This course unit follows one binder as it was changed step by step, each trial starting from the best version so far. The target is DNA-binding protein HU from Pseudomonadota, a small bacterial protein that helps to organize the chromosome; the chain used may be one domain of it. Both the structures and the effects on binding are computer estimates, and no experiment has tested them.

Target sequence: MNKGNLIDAIAASTGLSKADAGRAIDATTSAIAGELSGGGSVALVGFGTFSVSHRAARMGRNPATGESIHINASNVPKFKAGKALKEACN

Starting binder: DDEDFDLSKLNPENRKEFKEMAKEMASMIRKMRKKGKSEKKVKLVAAMFILPLIILYKVAAAQ

The target site is mostly greasy. Its helices offer Leu6, Ile32, Leu36 and Leu85, and its strands offer Phe47, Phe50 and Phe79. At one edge lie the basic residues Arg55 and Arg58; at another, the chain ends near Cys89 and Asn90. The binder is a 63-residue minibinder that meets this surface with two helices. In the starting model, helix 1 carries Glu13, which forms salt bridges with the target's arginines, while helix 2 supplies most of the greasy contacts. The starting binder was the first running best.

## Trial 1: M25L + F49V + I50M + V59K

Binding of this binder to the target, given M25L + F49V + I50M + V59K, was predicted to drop, so the running best stayed. In helix 1, Met25 had only grazed the target's Phe79. In helix 2, Phe49 had touched Leu85 and Cys89, Ile50 had touched Met1 and Asn2, and Val59 had sat against Ala33, Leu36 and Pro77. The variant could not be placed reliably, so its new contacts are unknown. A charged lysine probably suited Val59's greasy surroundings poorly, but the changes were not separated.

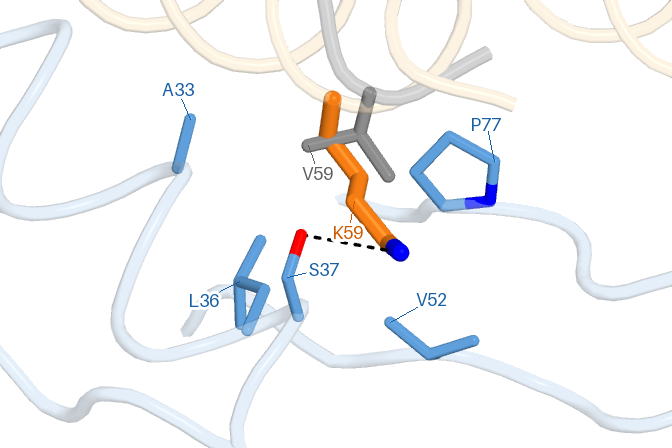
Close-up of V59K, with the old side chain in gray, the new one in orange and the target's Ala33, Leu36, Ser37, Val52 and Pro77 in blue. Throughout, dashed lines are the polar contacts of just the one model drawn; the discussion ignores those that don't recur across predictions.

## Trial 2: E3Q + E17K + L51A + I55V

The E3Q + E17K + L51A + I55V variant bound the target far worse, probably, and was set aside. Glu3, in the leading loop, had no steady contact. Glu17 in helix 1 had rested on the target's Val76. In helix 2, Leu51 had met Leu6, and Ile55 had met Thr29, Ile32 and Phe50. No dependable model showed what replaced these contacts. Both helix 2 changes made a greasy side chain smaller, which may have left the surface less well filled.

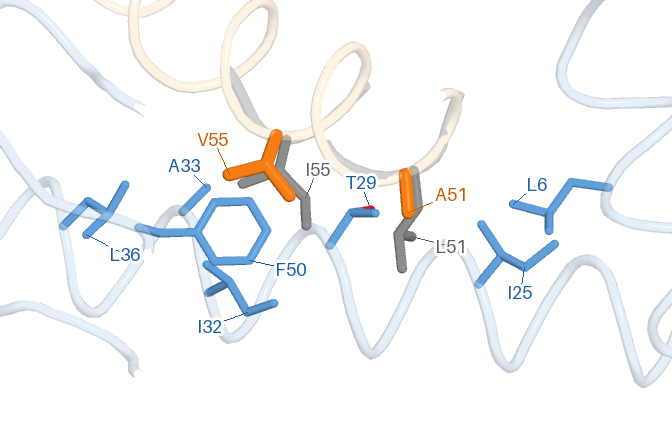
Close-up of I55V and L51A beside the target's Leu6, Ile25, Thr29, Ile32, Ala33, Leu36 and Phe50.

## Trial 3: E13R + M21I + K35E + I55F

E13R + M21I + K35E + I55F was evaluated for its predicted effect on binding to the target, and the call was strongly unfavorable. The running best did not change. In helix 1, Glu13 had paired with the target's Arg55 and Arg58 and touched Val76, Met21 had covered Phe79, and Lys35 had hydrogen-bonded to Asn90. Ile55 in helix 2 had met Thr29, Ile32 and Phe50. The new pose was too uncertain to read. Arg13 would have brought positive charge toward two arginines, a likely penalty, though only one change among four.

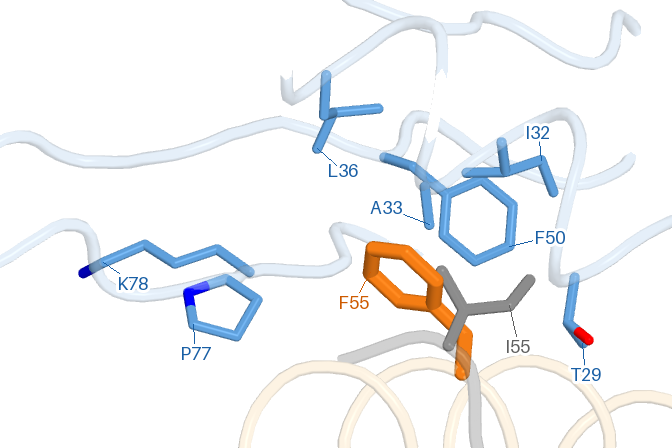
Close-up of I55F near the target's Thr29, Ile32, Ala33, Leu36, Phe50, Pro77 and Lys78.

## Trial 4: P52Y + L56D

Binding of this binder to the target, given P52Y + L56D, was predicted to drop sharply, and the running best was kept. Both positions are in helix 2. Pro52 had touched the target's Phe47, Phe50 and Phe79; Leu56 had touched Pro77, Lys78 and Phe79. The modelling settled on no clear arrangement for the variant. Tyrosine is much bulkier than proline, and aspartate puts a charge where a greasy leucine had been. Either could plausibly have hurt, and the trial cannot say which did.

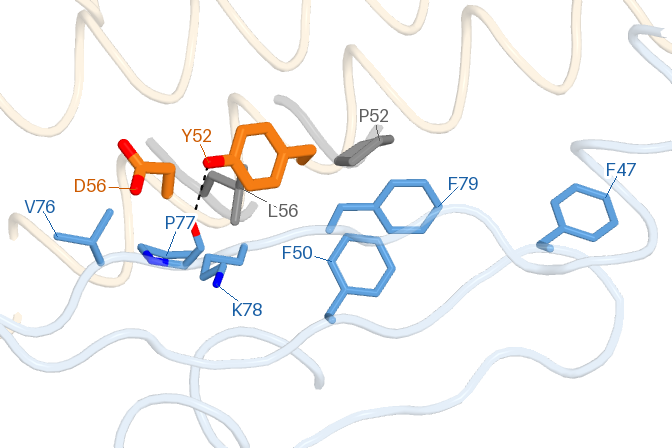
Close-up of P52Y and L56D with the target's Phe47, Phe50, Val76, Pro77, Lys78 and Phe79.

## Trial 5: M28T + A60T

The M28T + A60T variant bound the target worse, probably, so neither change was carried forward. Met28 in helix 1 had reached the target's Cys89, and Ala60, near the end of helix 2, had lain against Pro77. What the threonines did is unknown, because the predicted pose was not trustworthy. Threonine is shorter and more polar than methionine, so a weaker hold near Cys89 is a reasonable guess.

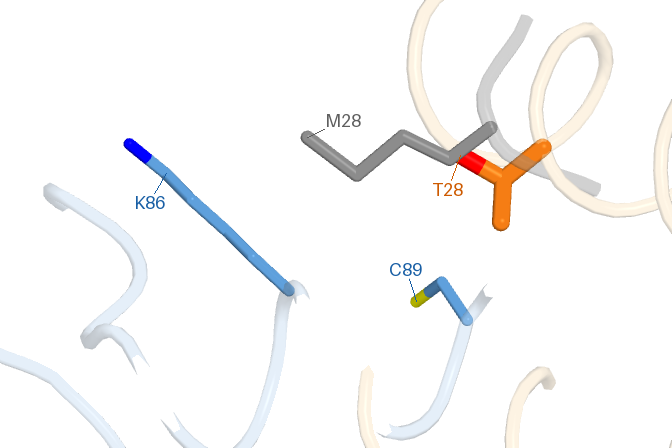
Close-up of M28T beside the target's Lys86 and Cys89.

## Trial 6: N14D + A46K + L51N + V59I

N14D + A46K + L51N + V59I was evaluated for its predicted effect on binding to the target, and the call was strongly unfavorable. The running best stood. Asn14 in helix 1 had only brushed the stretch from Ser74 to Pro77. In helix 2, Ala46 had touched the target's Met1, Leu51 had met Leu6, and Val59 had met Ala33, Leu36 and Pro77. The model gave no usable picture of the new interface. Polar Asn51 probably matched greasy Leu6 less well than leucine had, but the blame cannot be assigned.

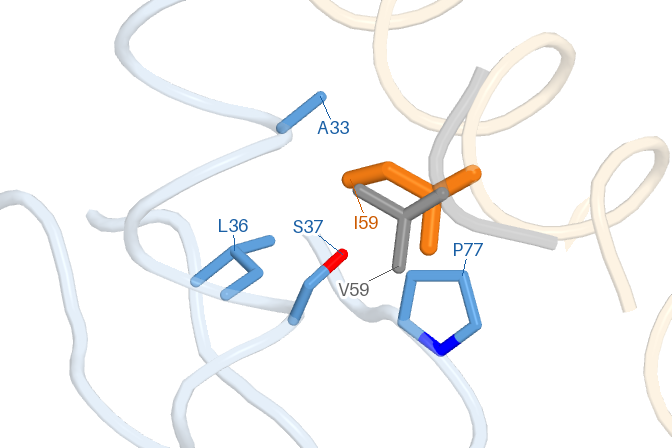
Close-up of V59I with the target's Ala33, Leu36, Ser37 and Pro77.

## Trial 7: E3M

Binding of this binder to the target, given E3M, was predicted to stay level, and the running best was retained. Position 3 is in the leading loop. Neither Glu3 nor Met3 made a steady contact with the target, which fits the lack of a predicted effect.

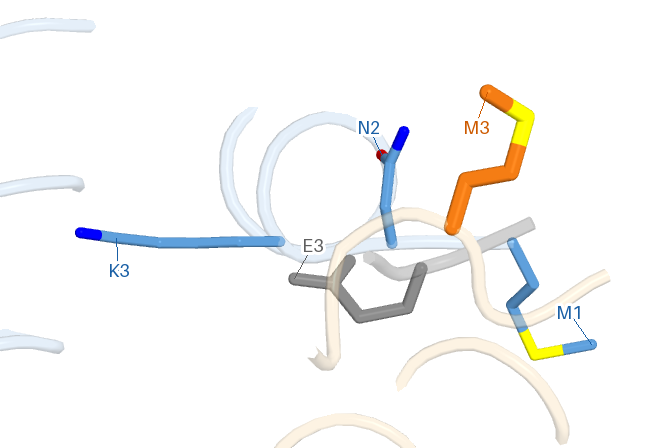
Close-up of E3M and the target's nearby Met1, Asn2 and Lys3.

## Trial 8: N11H

The N11H variant bound the target about equally, probably, so the running best stayed in place. Asn11, in the loop before helix 1, had only skimmed the target's Ser74. His11 touched Asn72 and Ser74, and its side chain hydrogen-bonded to the backbone of Asn72. Elsewhere, Glu13 lost its salt bridge with Arg55, and Lys41 and Ala60 lost their contacts with Ala88 and Pro77. The gains and losses may have roughly cancelled.

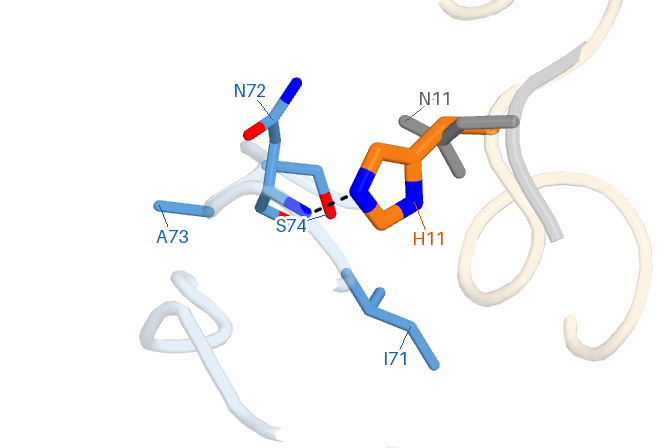
Close-up of N11H with the target's Ile71, Asn72, Ala73 and Ser74.

## Trial 9: E13D + P52V

E13D + P52V was evaluated for its predicted effect on binding to the target, and the call was favorable. Both changes entered the running best. Asp13 in helix 1 kept the salt bridge with the target's Arg58 and touched Arg55, but no longer bridged to it; it also gained a hydrogen bond to Ser74. Val52 in helix 2 kept Pro52's contacts with Phe47, Phe50 and Phe79. Nearby, Asn14 now touched Val76, while some outlying contacts of helix 2 were lost. Asp13's retained negative charge suits this basic edge, but the pair was tested together and the gain cannot be divided.

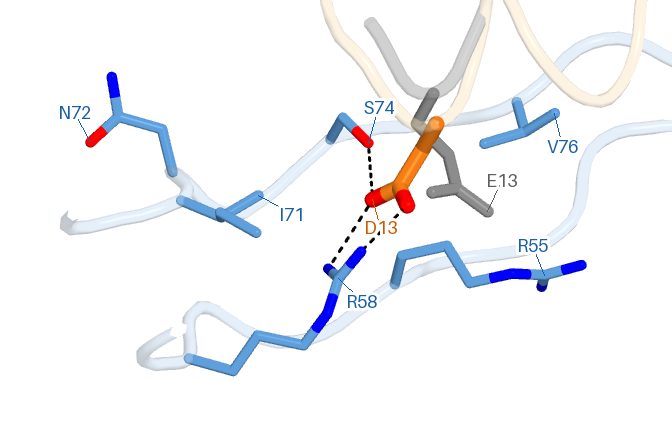
Close-up of E13D with the target's Arg55, Arg58, Ile71, Asn72, Ser74 and Val76.

## Trial 10: L44D + I50M + L51F + V52N

Binding of this binder to the target, given L44D + I50M + L51F + V52N, was predicted to drop, and the running best was unchanged. All four positions are in helix 2. Asp44 lost Leu44's slight touch on the target's Ala9, while Met50 made firmer contact around Met1, Asn2, Lys3 and Leu6. Phe51 gave up Leu6 and Ile25 for Thr28, Thr29, Ile32 and Phe47. Asn52 kept the phenylalanines that Val52 had touched. Contact alone therefore does not explain the result; polar Asn52 among aromatic rings is one possible cause.

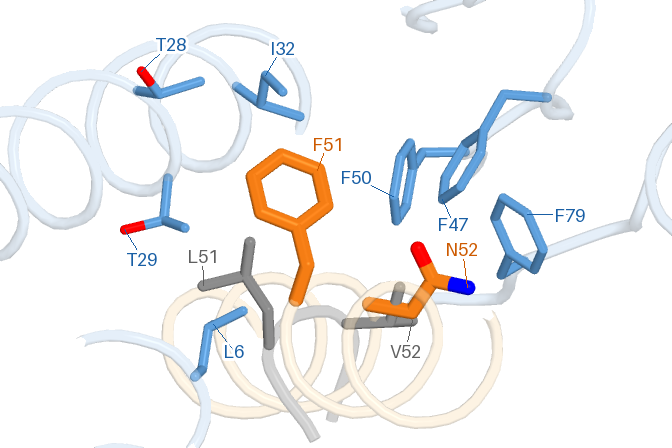
Close-up of L51F and V52N with the target's Leu6, Thr28, Thr29, Ile32, Phe47, Phe50 and Phe79.

## Trial 11: I55W + Q63H

The I55W + Q63H variant bound the target far worse, probably, and the running best held. Ile55 in helix 2 had rested among the target's Thr29, Ile32, Ala33 and Phe50. Gln63, at the binder's tail, had touched Asn75 and hydrogen-bonded to its backbone. The variant's pose was too doubtful to show what became of either site. Tryptophan is far larger than isoleucine and may not have fitted, although Q63H could have contributed.

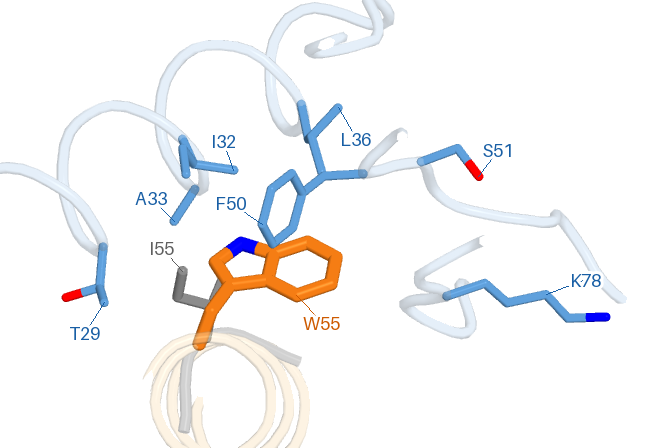
Close-up of I55W with the target's Thr29, Ile32, Ala33, Leu36, Phe50, Ser51 and Lys78.

## Trial 12: M21N + M48L + I50R + V52T

M21N + M48L + I50R + V52T was evaluated for its predicted effect on binding to the target, and the call was favorable. All four changes joined the running best. In helix 1, Asn21 replaced Met21's greasy contact with the target's Phe79 by a side-chain hydrogen bond to that residue's backbone. In helix 2, Leu48 kept Phe47 and added Leu6, Arg50 only grazed Met1, and Thr52 kept Phe50 and Phe79 but lost Phe47. Met25 now touched Phe79, and Met28 reached Ala81 and Leu85. The wider greasy contact may have helped, but no single change can claim the gain.

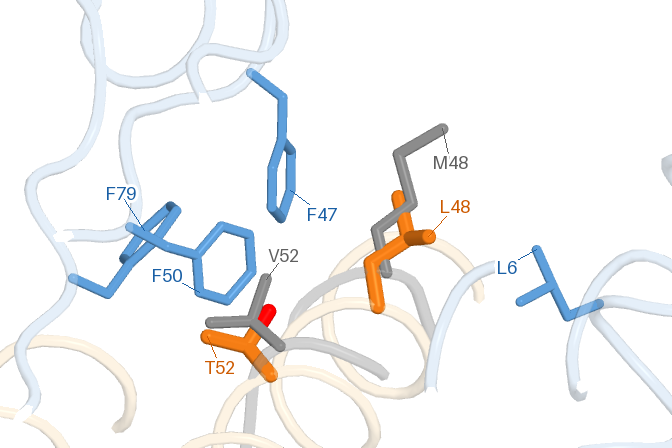
Close-up of V52T and M48L with the target's Leu6, Phe47, Phe50 and Phe79.

## Trial 13: D13E + N21M + M28Q + R30K

Binding of this binder to the target, given D13E + N21M + M28Q + R30K, was predicted to drop sharply, so the running best remained. All four positions are in helix 1. Glu13 bridged to both Arg55 and Arg58 of the target, where Asp13 had bridged only to Arg58. Met21 lost the hydrogen bond to the backbone of Phe79 and touched Lys78 instead. Gln28 kept Cys89 but lost Ala81, Leu85 and Lys86. Neither Arg30 nor Lys30 made steady contact. The polar glutamine's smaller greasy contact may have mattered; the extra salt bridge evidently did not make up for the losses.

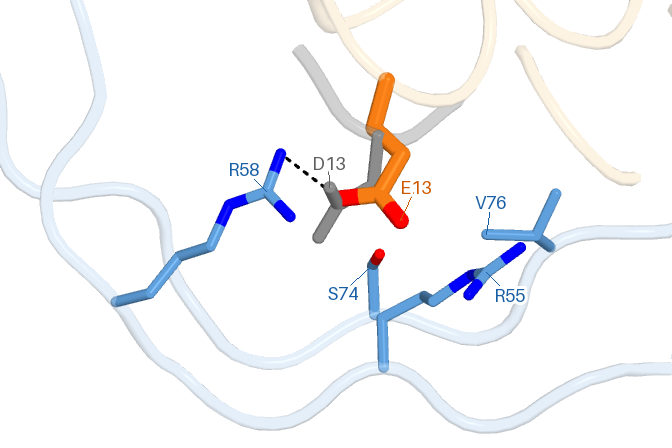
Close-up of D13E with the target's Arg55, Arg58, Ser74 and Val76.

## Trial 14: K35Y + R50Y + L56Y + A60S

The K35Y + R50Y + L56Y + A60S variant bound the target far worse, probably, and was not adopted. Lys35 in helix 1 had touched the target's Asn90. In helix 2, Arg50 had barely reached Met1, Leu56 had covered Pro77 and Lys78, and Ala60 had met Pro77. No reliable pose emerged for the replacements. Three bulky tyrosines may have been hard to accommodate, but their separate effects are unknown.

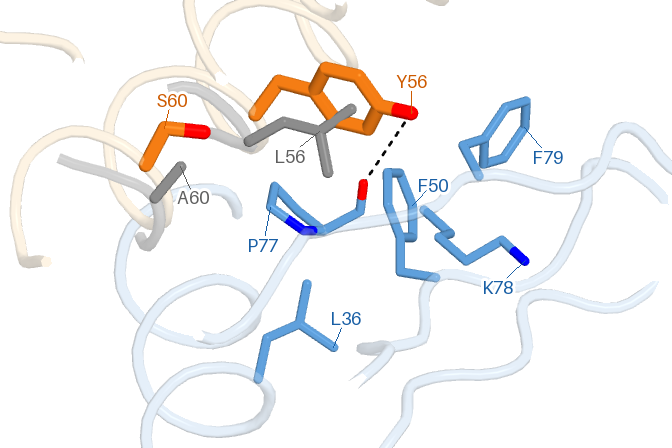
Close-up of L56Y and A60S with the target's Leu36, Phe50, Pro77, Lys78 and Phe79.

## Trial 15: K43A + T52R

K43A + T52R was evaluated for its predicted effect on binding to the target, and the call was strongly unfavorable. The running best was left as it was. Both positions are in helix 2. Lys43 had skimmed the target's Asn5, and Ala43 did little more at Met1. Arg52 kept Phe79 but lost Thr52's contact with Phe50. Elsewhere, Asn21 lost its hydrogen bond to the backbone of Phe79, and Met25 and Met28 lost contacts. A large, charged arginine probably fitted poorly beside the phenylalanines.

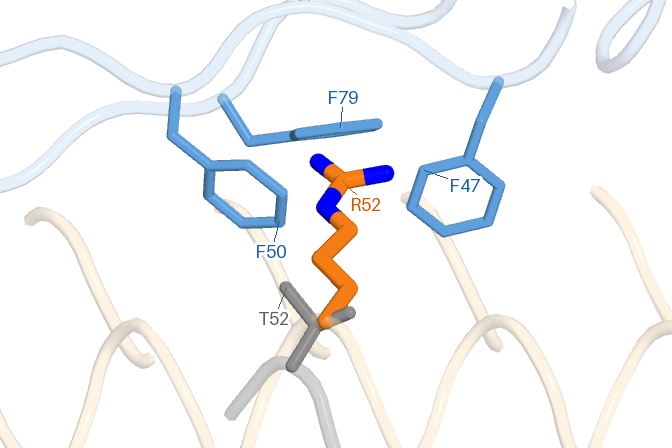
Close-up of T52R with the target's Phe47, Phe50 and Phe79.

## Trial 16: K31R + V59T + A60I + Q63A

Binding of this binder to the target, given K31R + V59T + A60I + Q63A, was predicted to drop sharply, and the running best was preserved. Arg31 in helix 1 gained a hydrogen bond to the target's Asn90, which Lys31 had only approached. In helix 2, Thr59 kept Leu36 and Pro77 but lost Ala33, while Ile60 still touched Pro77, as Ala60 had. At the tail, Ala63 lost Gln63's contact with Asn75 and the hydrogen bond to its backbone. Alanine cannot replace that polar side chain, a likely part of the loss.

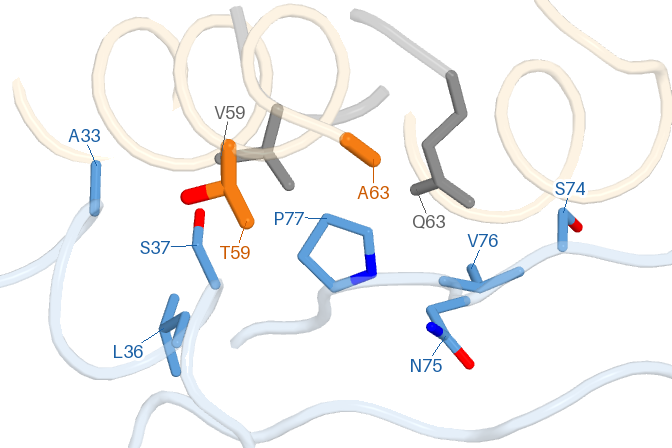
Close-up of V59T and Q63A with the target's Ala33, Leu36, Ser37, Ser74, Asn75, Val76 and Pro77.

## Trial 17: N11S + K16R + K43R + T52P

The N11S + K16R + K43R + T52P variant bound the target worse, probably, so the running best carried on. Ser11 lost Asn11's faint touch on the target's Ser74. Arg16 in helix 1, where Lys16 had made no steady contact, came near Arg55, and those like charges may have repelled each other. In helix 2, Arg43 touched Met1 rather than skimming Asn5, and Pro52 regained Phe47 while keeping Phe50 and Phe79. Met28 lost Ala81 and Leu85.

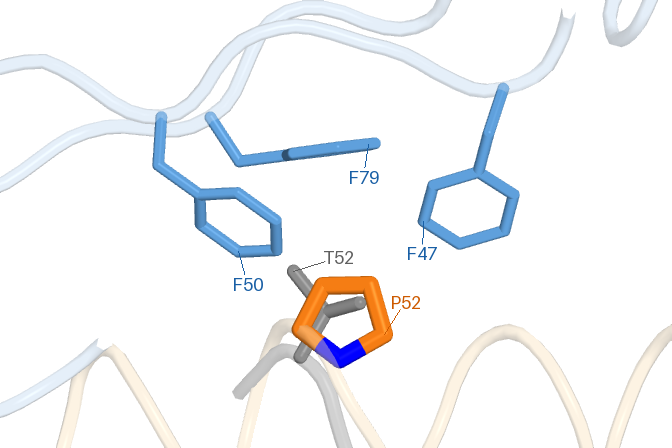
Close-up of T52P with the target's Phe47, Phe50 and Phe79.

## Trial 18: D1S

D1S was evaluated for its predicted effect on binding to the target, and the call was favorable. Ser1 was carried into the running best. Position 1 is at the start of the leading loop, and neither Asp1 nor Ser1 touched the target steadily. The model did show Lys31 in helix 1 gaining a hydrogen bond to the target's Asn90, but the contacts do not explain how a change at position 1 would cause that.

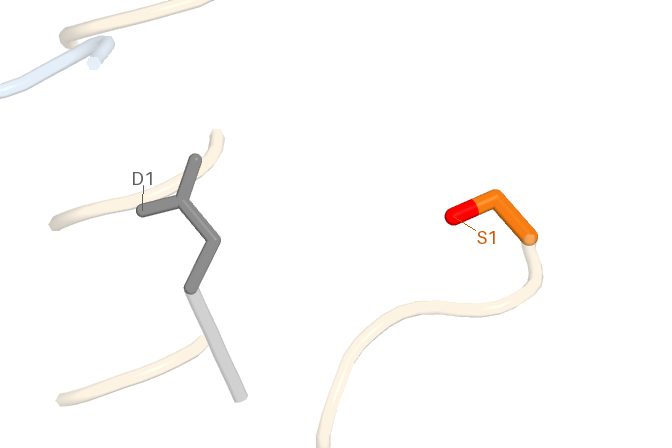
Close-up of D1S, with the old binder laid onto the new pose and no target residue close enough to be drawn.

## Trial 19: R50M + L56G + A60R + Q63E

Binding of this binder to the target, given R50M + L56G + A60R + Q63E, was predicted to drop sharply, and the running best stayed put. In helix 2, Arg50 had touched the target's Asn2, Leu56 had covered Pro77 and Lys78, and Ala60 had met Pro77. Gln63 at the tail had hydrogen-bonded to the backbone of Asn75. The variant's interface could not be modelled with confidence. Gly56 has no side chain to replace leucine's greasy contact, a probable weakness among several changes.

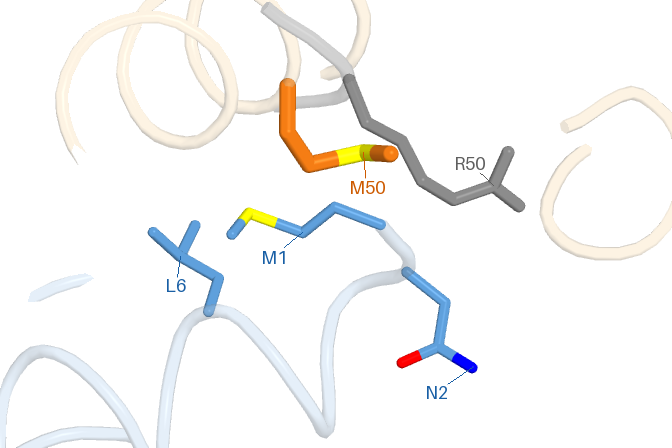
Close-up of R50M with the target's Met1, Asn2 and Leu6.

## The overall best and its lessons

The overall best was the running best from trial 18. It differs from the starting binder by D1S + E13D + M21N + M48L + I50R + P52T, and its binding was predicted to be far better.

Final binder: SDEDFDLSKLNPDNRKEFKENAKEMASMIRKMRKKGKSEKKVKLVAALFRLTLIILYKVAAAQ

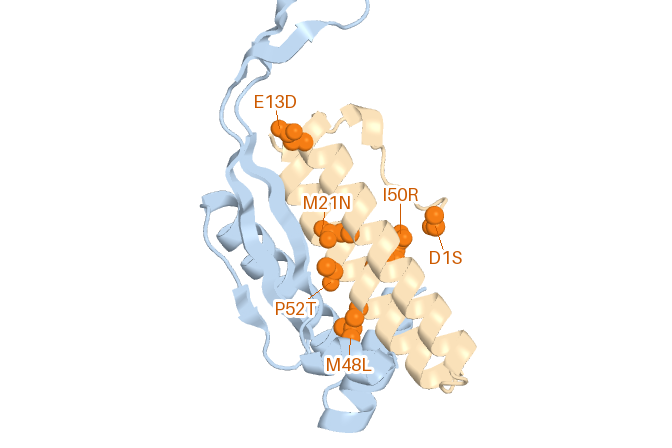
The whole final complex, with the target in pale blue, the binder in pale orange and the side chains that differ from the start shown as orange spheres.

What does this target want from a binder? The predictions favor a greasy core on helix 2. Leu51, Ile55, Leu56 and Val59 face the target's Leu6, Ile32, Leu36, Phe50 and Pro77, and every replacement tried there came out worse, even some greasy ones. Size and shape therefore seem to matter as well as greasiness. Ala60 is best left small, and Leu48 suits Leu6 and Phe47. At position 52, compact valine and then threonine appeared in the improved designs, whereas tyrosine, asparagine and arginine appeared in poorer ones.

On helix 1, the predictions favor an acidic residue at position 13, facing Arg55 and Arg58, with aspartate in the best design. They also favor asparagine at 21, for the backbone of Phe79, and methionine at 28, for the greasy patch near Cys89. Lysines 31, 35 and 37 suit Asn90, and Gln63 suits the backbone of Asn75.

The things to avoid are added positive charge near the arginines, charged or oversized side chains in the greasy core, and loss of the polar tail contact. Most of these changes were tested in groups, so the lessons for single positions remain tentative. Only E3M, N11H and D1S were tried alone: the first two were predicted to be neutral, and the third helpful for reasons the contacts leave open.